The target is primosomal replication protein N, a bacterial protein that helps restart stalled DNA replication.

Target sequence: MNRLQLTASVVEREPVRYTPAGVPIAGCTLQHRTEVVEAGIARQVELTLQAVAAGEASGKLESCPMGVETLFTGFLAKKHRNARTLVFHITALQDIGKD

The starting design is a minibinder of 79 residues: DDSLFSKKTVERAKALVRSLGIFEFEAYEETDYTKEGPLDYVNFVSNEIINGETRRVFVEVFIRDGEIVGHKILIPPPR

Modelled complex:
Amino acid sequence: MNRLQLTASVVEREPVRYTPAGVPIAGCTLQHRTEVVEAGIARQVELTLQAVAAGEASGKLESCPMGVETLFTGFLAKKHRNARTLVFHITALQDIGKD
Amino acid sequence: DDSLFSKKTVERAKALVRSLGIFEFEAYEETDYTKEGPLDYVNFVSNEIINGETRRVFVEVFIRDGEIVGHKILIPPPR
Repeated sequence: MNRLQLTASVVEREPVRYTPAGVPIAGCTLQHRTEVVEAGIARQVELTLQAVAAGEASGKLESCPMGVETLFTGFLAKKHRNARTLVFHITALQDIGKD
Repeated sequence: DDSLFSKKTVERAKALVRSLGIFEFEAYEETDYTKEGPLDYVNFVSNEIINGETRRVFVEVFIRDGEIVGHKILIPPPR
């Protein structure tokens, strides 16, 4: 199982690219900020994460407004086969219903 | 640096792209996972004027064992 859910906002976009087969790839940088309890201690978590979405998900990511908290679902993979950097592969997005 | 290709290989790929008449671009190192296995390439993204219109142009330069083995030009239709 390799499944990640993360509430985050898009803070930067890359130009849409295409695989050799013509599948669209949208890329972005996500910002995540939250508070968690770890070993009984509350701590602040703040990070940025490189993300991509392919095919149908790319259109949804392109339409996701900048700076708006959104629930992202996907999986983690290396940026490429020799990389130490991870990229979040987004497969689904959900609006967070807030007023 | 978390590069997929050596600087020398990337510069050779850029030279190929320039030989096609494309001089301003962004480059993205990518792996496409296919049924035949991973396919490593550099995806060059440019905006070019074609018949008076600005079009996005992609040149995908395929690399195997540090050598350029081919390229593909993709010009998607306007959005």

The site consists mainly of two stretches of the target. One runs from P15 to G22 and includes the strand residues R17, Y18 and T19, followed by P20 in a loop. The other is a loop from K79 to T85, rich in basic side chains. Target E62 contributes from a helix. All structures and binding effects described here come from computation, and none has been measured.

What happens with N43D, which turns an amide into an acid in the binder's second strand?

Prediction: The variant is a better predicted binder. The asparagine hydrogen-bonds to the backbone of target Y18, whereas the aspartate forms a salt bridge with target R17. Binder T31 also gains contacts with target H80 and R81. Pairing opposite charges plausibly explains the benefit, and N43D enters the parent sequence, the best design so far, on which each new variant is built.

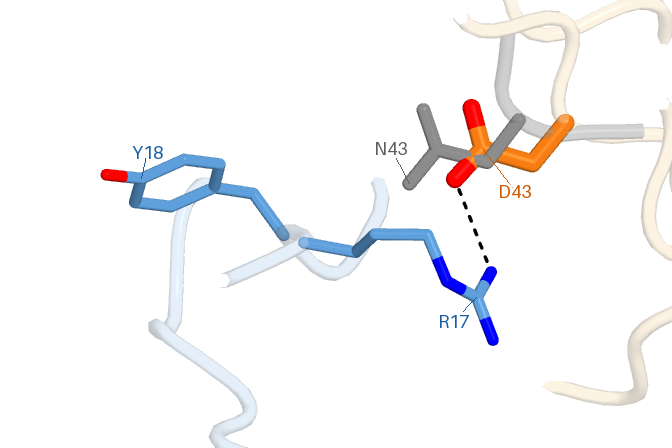
N43D is shown beside target R17 and Y18, with the old side chain in gray, the new one in orange and target residues in blue. Throughout, dashed lines are the polar contacts of just the one model drawn; the text goes by what most predictions agree on, which may be fewer bonds.

How does Y28W, a larger aromatic ring in the first strand, fare?

Prediction: It is a poorer predicted binder, so Y28 stays. Either ring lies against target R17, but binder V45 loses contact with that arginine, while binder K72 gains contact with target P20. The bulkier indole may disturb the fit around R17.

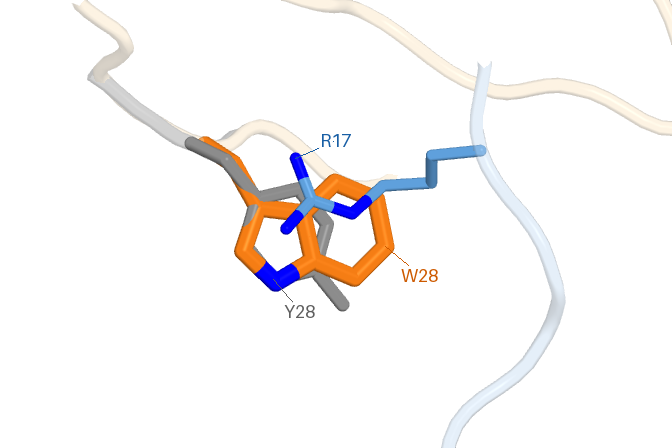
Y28W is shown with target R17.

What about an acid at the same position, Y28E?

Prediction: Predicted binding is about the same, and the parent sequence keeps its tyrosine. The glutamate trades the ring's contact with target R17 for a salt bridge to target K79. Binder V45 again leaves R17, and binder D2 loses a hydrogen bond to the backbone of target T85. The new charge pair may offset these losses.

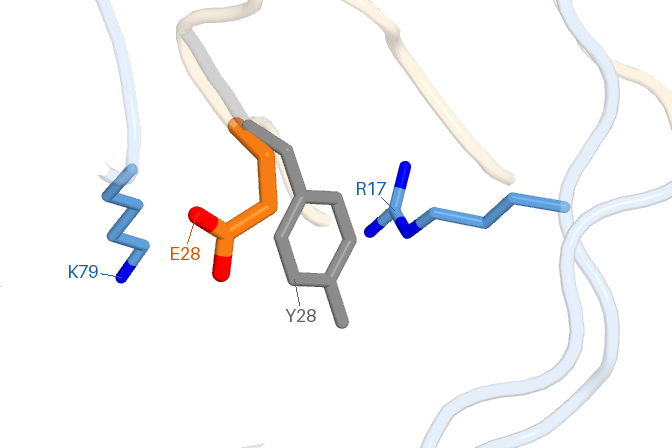
Y28E appears alongside target R17 and K79.

What follows from T31N+R56L, in the first and third strands?

Prediction: This is a far poorer predicted binder, and both mutations are dropped. N31 still touches target H80 but lacks the threonine's packing and hydrogen bond at target R81. L56 gives up the arginine's contact with target P15 and its hydrogen bond to the backbone of V16. Binder P38 and D40 also lose packing against R81. Both stretches of the site seem less well held, though the cost cannot be divided between the mutations.

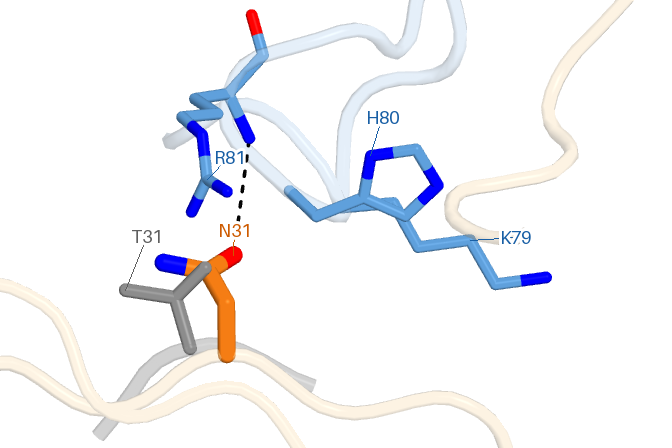
T31N is drawn with target K79, H80 and R81.

Does D1Q, at the binder's amino terminus, make a difference?

Prediction: The variant is a comparable predicted binder and is not kept. The aspartate only grazes target R84, and the glutamine has no steady partner, so there is probably little at stake here.

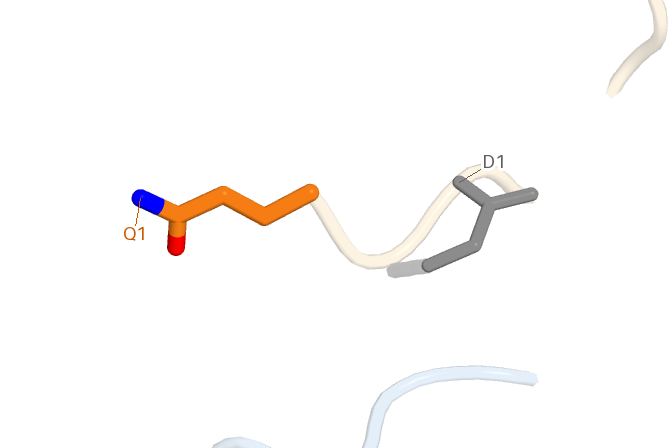
D1Q is shown with the old binder laid onto the new pose and no target residue close enough to draw.

What does D32E+E60F do in the first and third strands?

Prediction: It gives a far better predicted binder, and both mutations join the parent sequence. E60 contacts only target P20, while F60 spreads across Y18, T19 and P20. Binder position 32 goes from resting against P20 to merely brushing T19 and P20, and binder L39 and V45 lose their contacts with target P20 and R17, respectively. An aromatic ring suits a tyrosine and proline surface, where a carboxylate is costly to bury. That makes F60 the likelier source of the gain, although it is not tested alone.

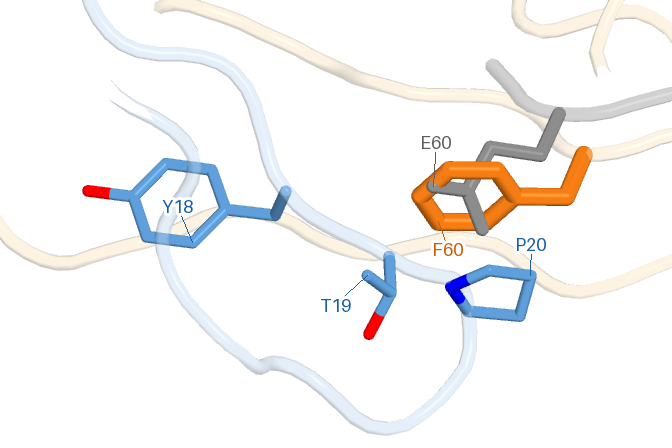
E60F is shown with target Y18, T19 and P20.

How does the design respond to E30M+F60K, in those same strands?

Prediction: The result is a much poorer predicted binder, and the parent sequence stands. M30 loses the salt bridge to target R17 and only skims R17 and H80. K60 hydrogen-bonds to the backbone of target Y18 and still meets T19 and P20, but the packing against Y18 is gone. Either loss could matter, as could making the binder more positive near a basic site.

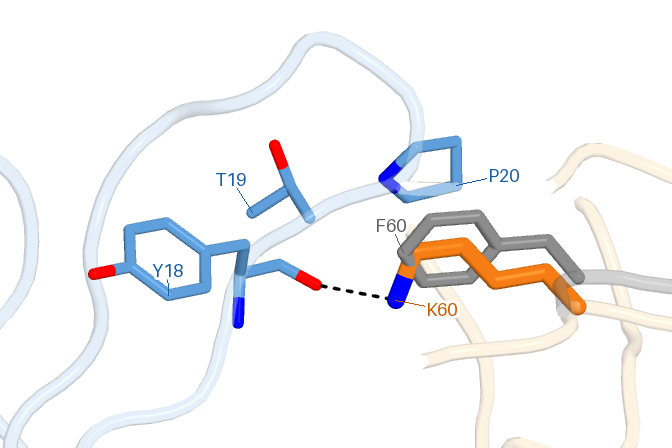
F60K appears with target Y18, T19 and P20.

What if acids in the first and second strands become neutral, as in E32Q+D40I?

Prediction: The variant is a far poorer predicted binder and is set aside. Q32 settles against target T19, but I40 cannot keep the aspartate's salt bridge to target R81 and hardly reaches it. Binder T31 also loses its contact with target H80 and its hydrogen bond to the R81 backbone. A looser hold on the basic loop is a reasonable explanation, though Q32 may share in the effect.

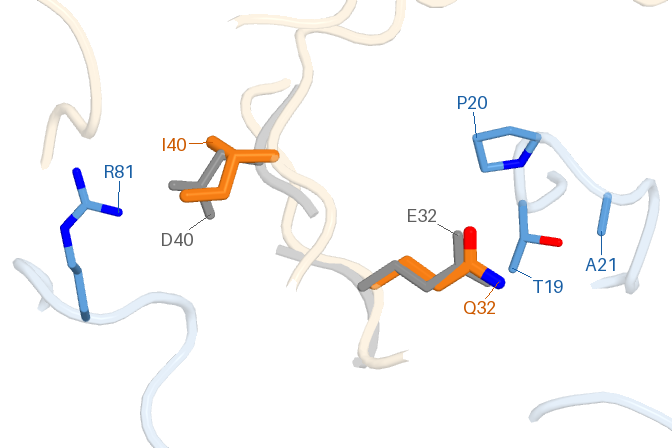
E32Q+D40I is drawn with target T19, P20, A21 and R81.

What comes of L4N+Y28E, in the amino-terminal loop and first strand?

Prediction: Together they make a much poorer predicted binder, and neither is retained. N4 stays against target H80 and N82 and adds a hydrogen bond to N82, while E28 again exchanges target R17 for K79. Since Y28E alone changes little in an earlier parent sequence, suspicion falls on L4N. A hydrogen bond that competes with water may not repay the loss of leucine's nonpolar surface.

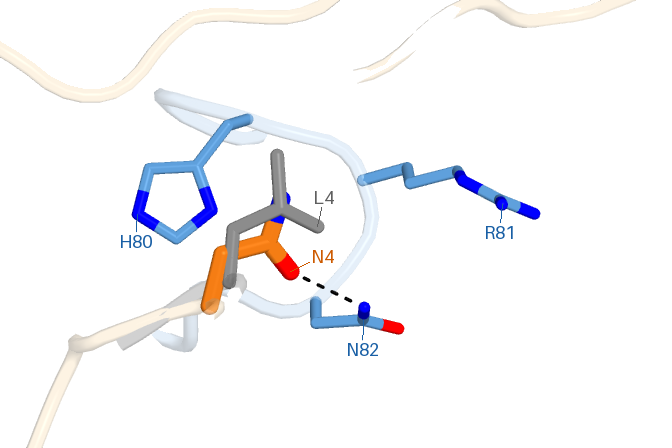
L4N is shown beside target H80, R81 and N82.

And what does L4T do on its own?

Prediction: It is a poorer predicted binder, so L4 remains. Threonine keeps contact with target N82 and replaces packing against H80 with a hydrogen bond. Binder E29 gains contact with H80 as T31 loses it. As with asparagine, a small polar group appears to suit this spot less well than leucine does.

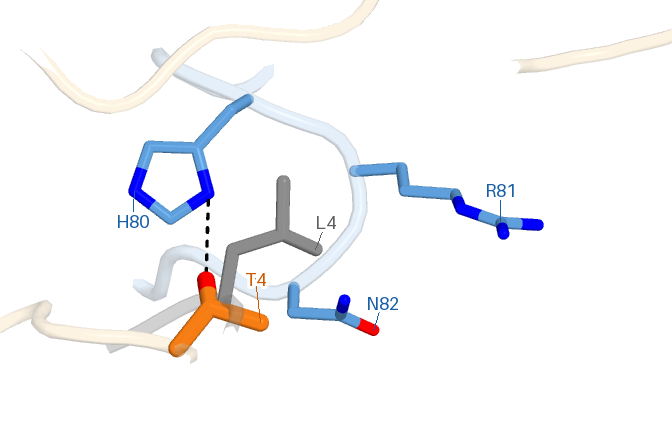
L4T is drawn with target H80, R81 and N82.

How does F62M, a flexible chain in place of a ring in the third strand, turn out?

Prediction: A poorer predicted binder results, and F62 is kept. The phenylalanine rests on target P20, whereas the methionine makes no lasting contact. At the amino terminus, binder D2 loses hydrogen bonds to the backbone of target R84 and T85 as D1 gains bonds to T85. Leaving part of the proline uncovered is the most direct explanation.

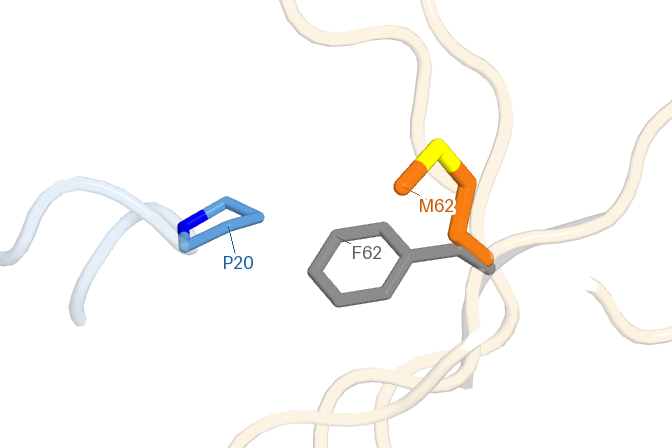
F62M appears with target P20.

What is the effect of methionine in the first strand, E32M?

Prediction: Predicted binding hardly moves, and E32 stays. Methionine lies against target P20, which the glutamate only brushes. The added contact brings no clear benefit, and the result suggests that a charge at binder position 32 is dispensable.

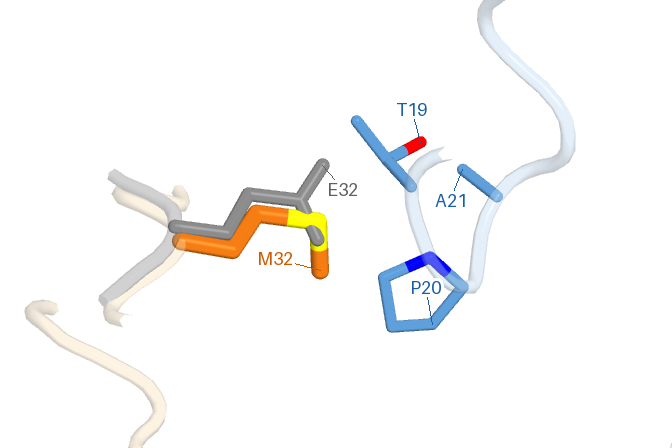
E32M is shown with target T19, P20 and A21.

Where does L74R+R79K, in the fourth strand and at the carboxyl terminus, lead?

Prediction: It leads to a poorer predicted binder and is not carried forward. L74 lies against target Y18, while R74 instead touches G22 and hydrogen-bonds to the backbone of P20. The lysine at binder position 79 keeps the positive charge but loses the salt bridge to target E62, perhaps because its reach is shorter. Either lost interaction could account for the decline.

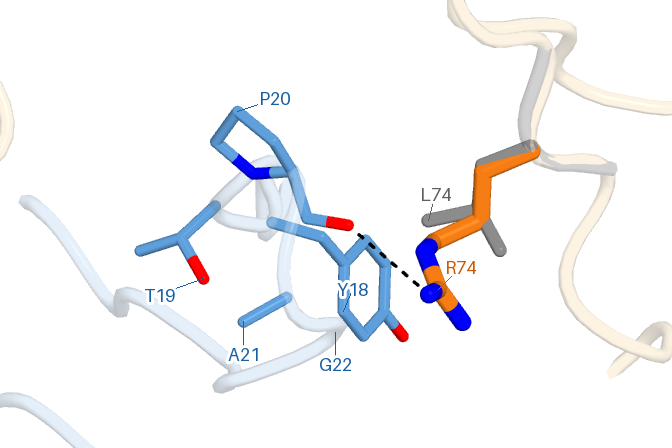
L74R is drawn with target residues Y18 through G22.

What happens with E30H+D40E, in the first and second strands?

Prediction: The variant is a similar predicted binder, leaving the parent sequence unchanged. H30 replaces the salt bridge to target R17 with a hydrogen bond and packing, although binder Y28 loses contact with that arginine. E40 preserves both the packing and the salt bridge at target R81. Each arginine still has a polar partner at these positions, which may be why the pair is tolerated.

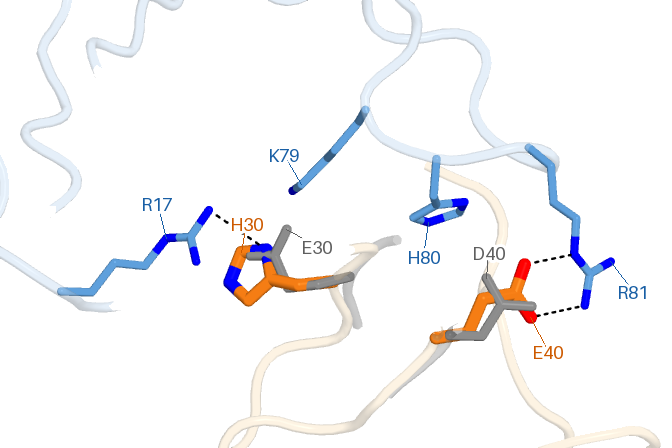
E30H+D40E appears with target R17, K79, H80 and R81.

How does E32D+F58H, in the first and third strands, compare?

Prediction: This pair yields a poorer predicted binder and is discarded. D32 restores the starting contact with target P20, and H58 touches target R17 and Y18 just as the phenylalanine does, so the direct contacts do not explain the result. Elsewhere, binder R56 loses its hydrogen bond to the backbone of target V16, and T31 loses packing against target R81. Those shifts or histidine's greater polarity may contribute, but neither mutation is isolated.

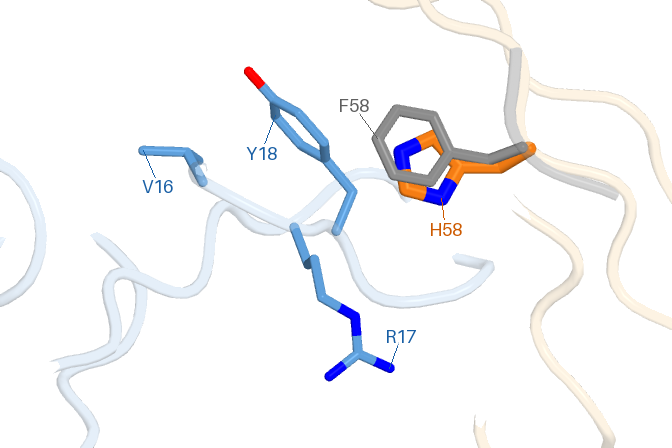
F58H is shown beside target V16, R17 and Y18.

Does adding a hydroxyl in the third strand, F60Y, change anything?

Prediction: It is neither a better nor a poorer predicted binder to any clear degree, and F60 stays. Tyrosine covers target Y18, T19 and P20 as before and adds hydrogen bonds to the backbone of Y18 and T19. The ring seems to do the work, with the new bonds perhaps only replacing bonds to water.

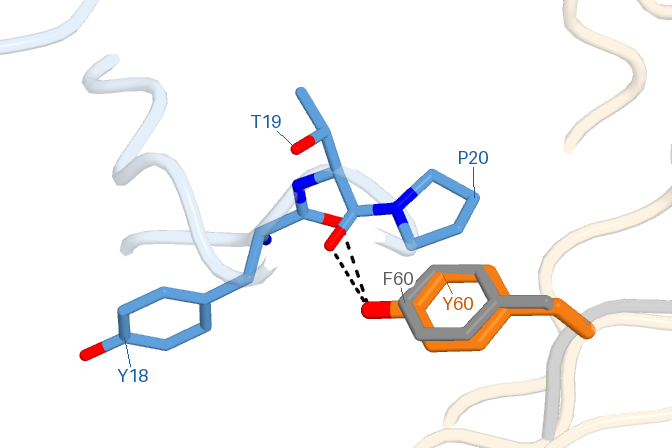
F60Y is drawn with target Y18, T19 and P20.

What about a branched aliphatic side chain further along that strand, F62L?

Prediction: The variant is a roughly equivalent predicted binder and is not adopted. Unlike methionine, leucine maintains the contact with target P20. Binder E32 gains a hydrogen bond to target T19, while T31 loses contact with target H80. Position 62 apparently needs a nonpolar group that reaches the proline, aromatic or not.

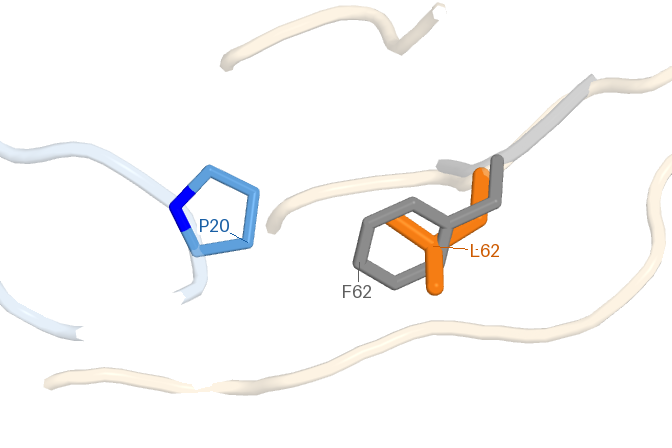
F62L is shown with target P20.

How does proline in the amino-terminal loop, S3P, fare?

Prediction: Predicted binding is essentially unchanged, and S3 remains. The serine lightly touches target H80 and N82, while the proline's backbone forms a hydrogen bond to N82. Binder D2 trades its hydrogen bonds to the backbone of target R84 and T85 for a salt bridge with R84, and D1 bonds to T85. The loop seems able to adopt different arrangements of similar worth.

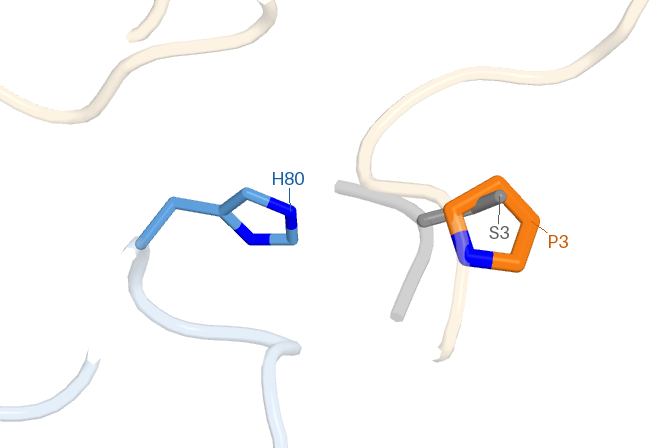
S3P appears with target H80.

The best design overall carries D32E+N43D+E60F. It is a far better predicted binder than the start, and its interface is modelled with confidence.

Final sequence: DDSLFSKKTVERAKALVRSLGIFEFEAYEETEYTKEGPLDYVDFVSNEIINGETRRVFVFVFIRDGEIVGHKILIPPPR

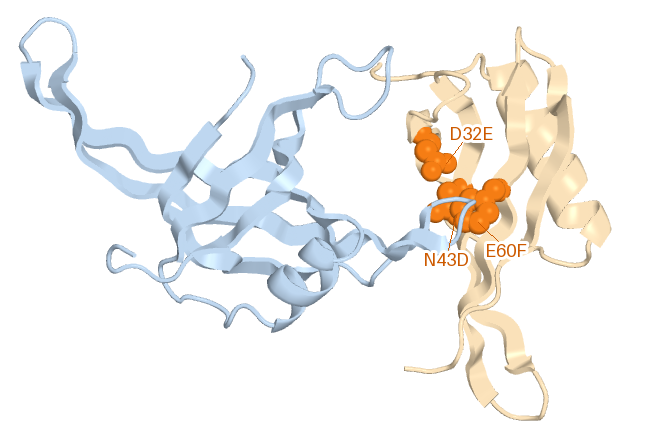
The whole final complex is shown with the target in pale blue, the binder in pale orange and the side chains that differ from the start as orange spheres.

What, then, does this target want from a binder? The predictions favor nonpolar cover over target Y18, T19 and P20: phenylalanine or tyrosine at binder position 60, and phenylalanine or leucine at 62. They also favor partners for the target's arginines, with binder D43 and either E30 or H30 facing R17, and an acid at binder position 40 facing R81. Binder L4 is preferred against target H80 and N82. Binder T31, R56, F58, L74 and R79 look worth keeping, although the evidence for them, as for positions 30 and 40 and the need for a ring at 60, comes from paired mutations. Binder positions 1, 3 and 32 show some freedom.

The predictions disfavor tryptophan at binder position 28, methionine at 62, small polar residues at 4, and combinations that strip charge partners from the target's arginines without a polar substitute. An extra hydrogen bond is no assurance of better predicted binding, especially when it comes at the expense of nonpolar packing.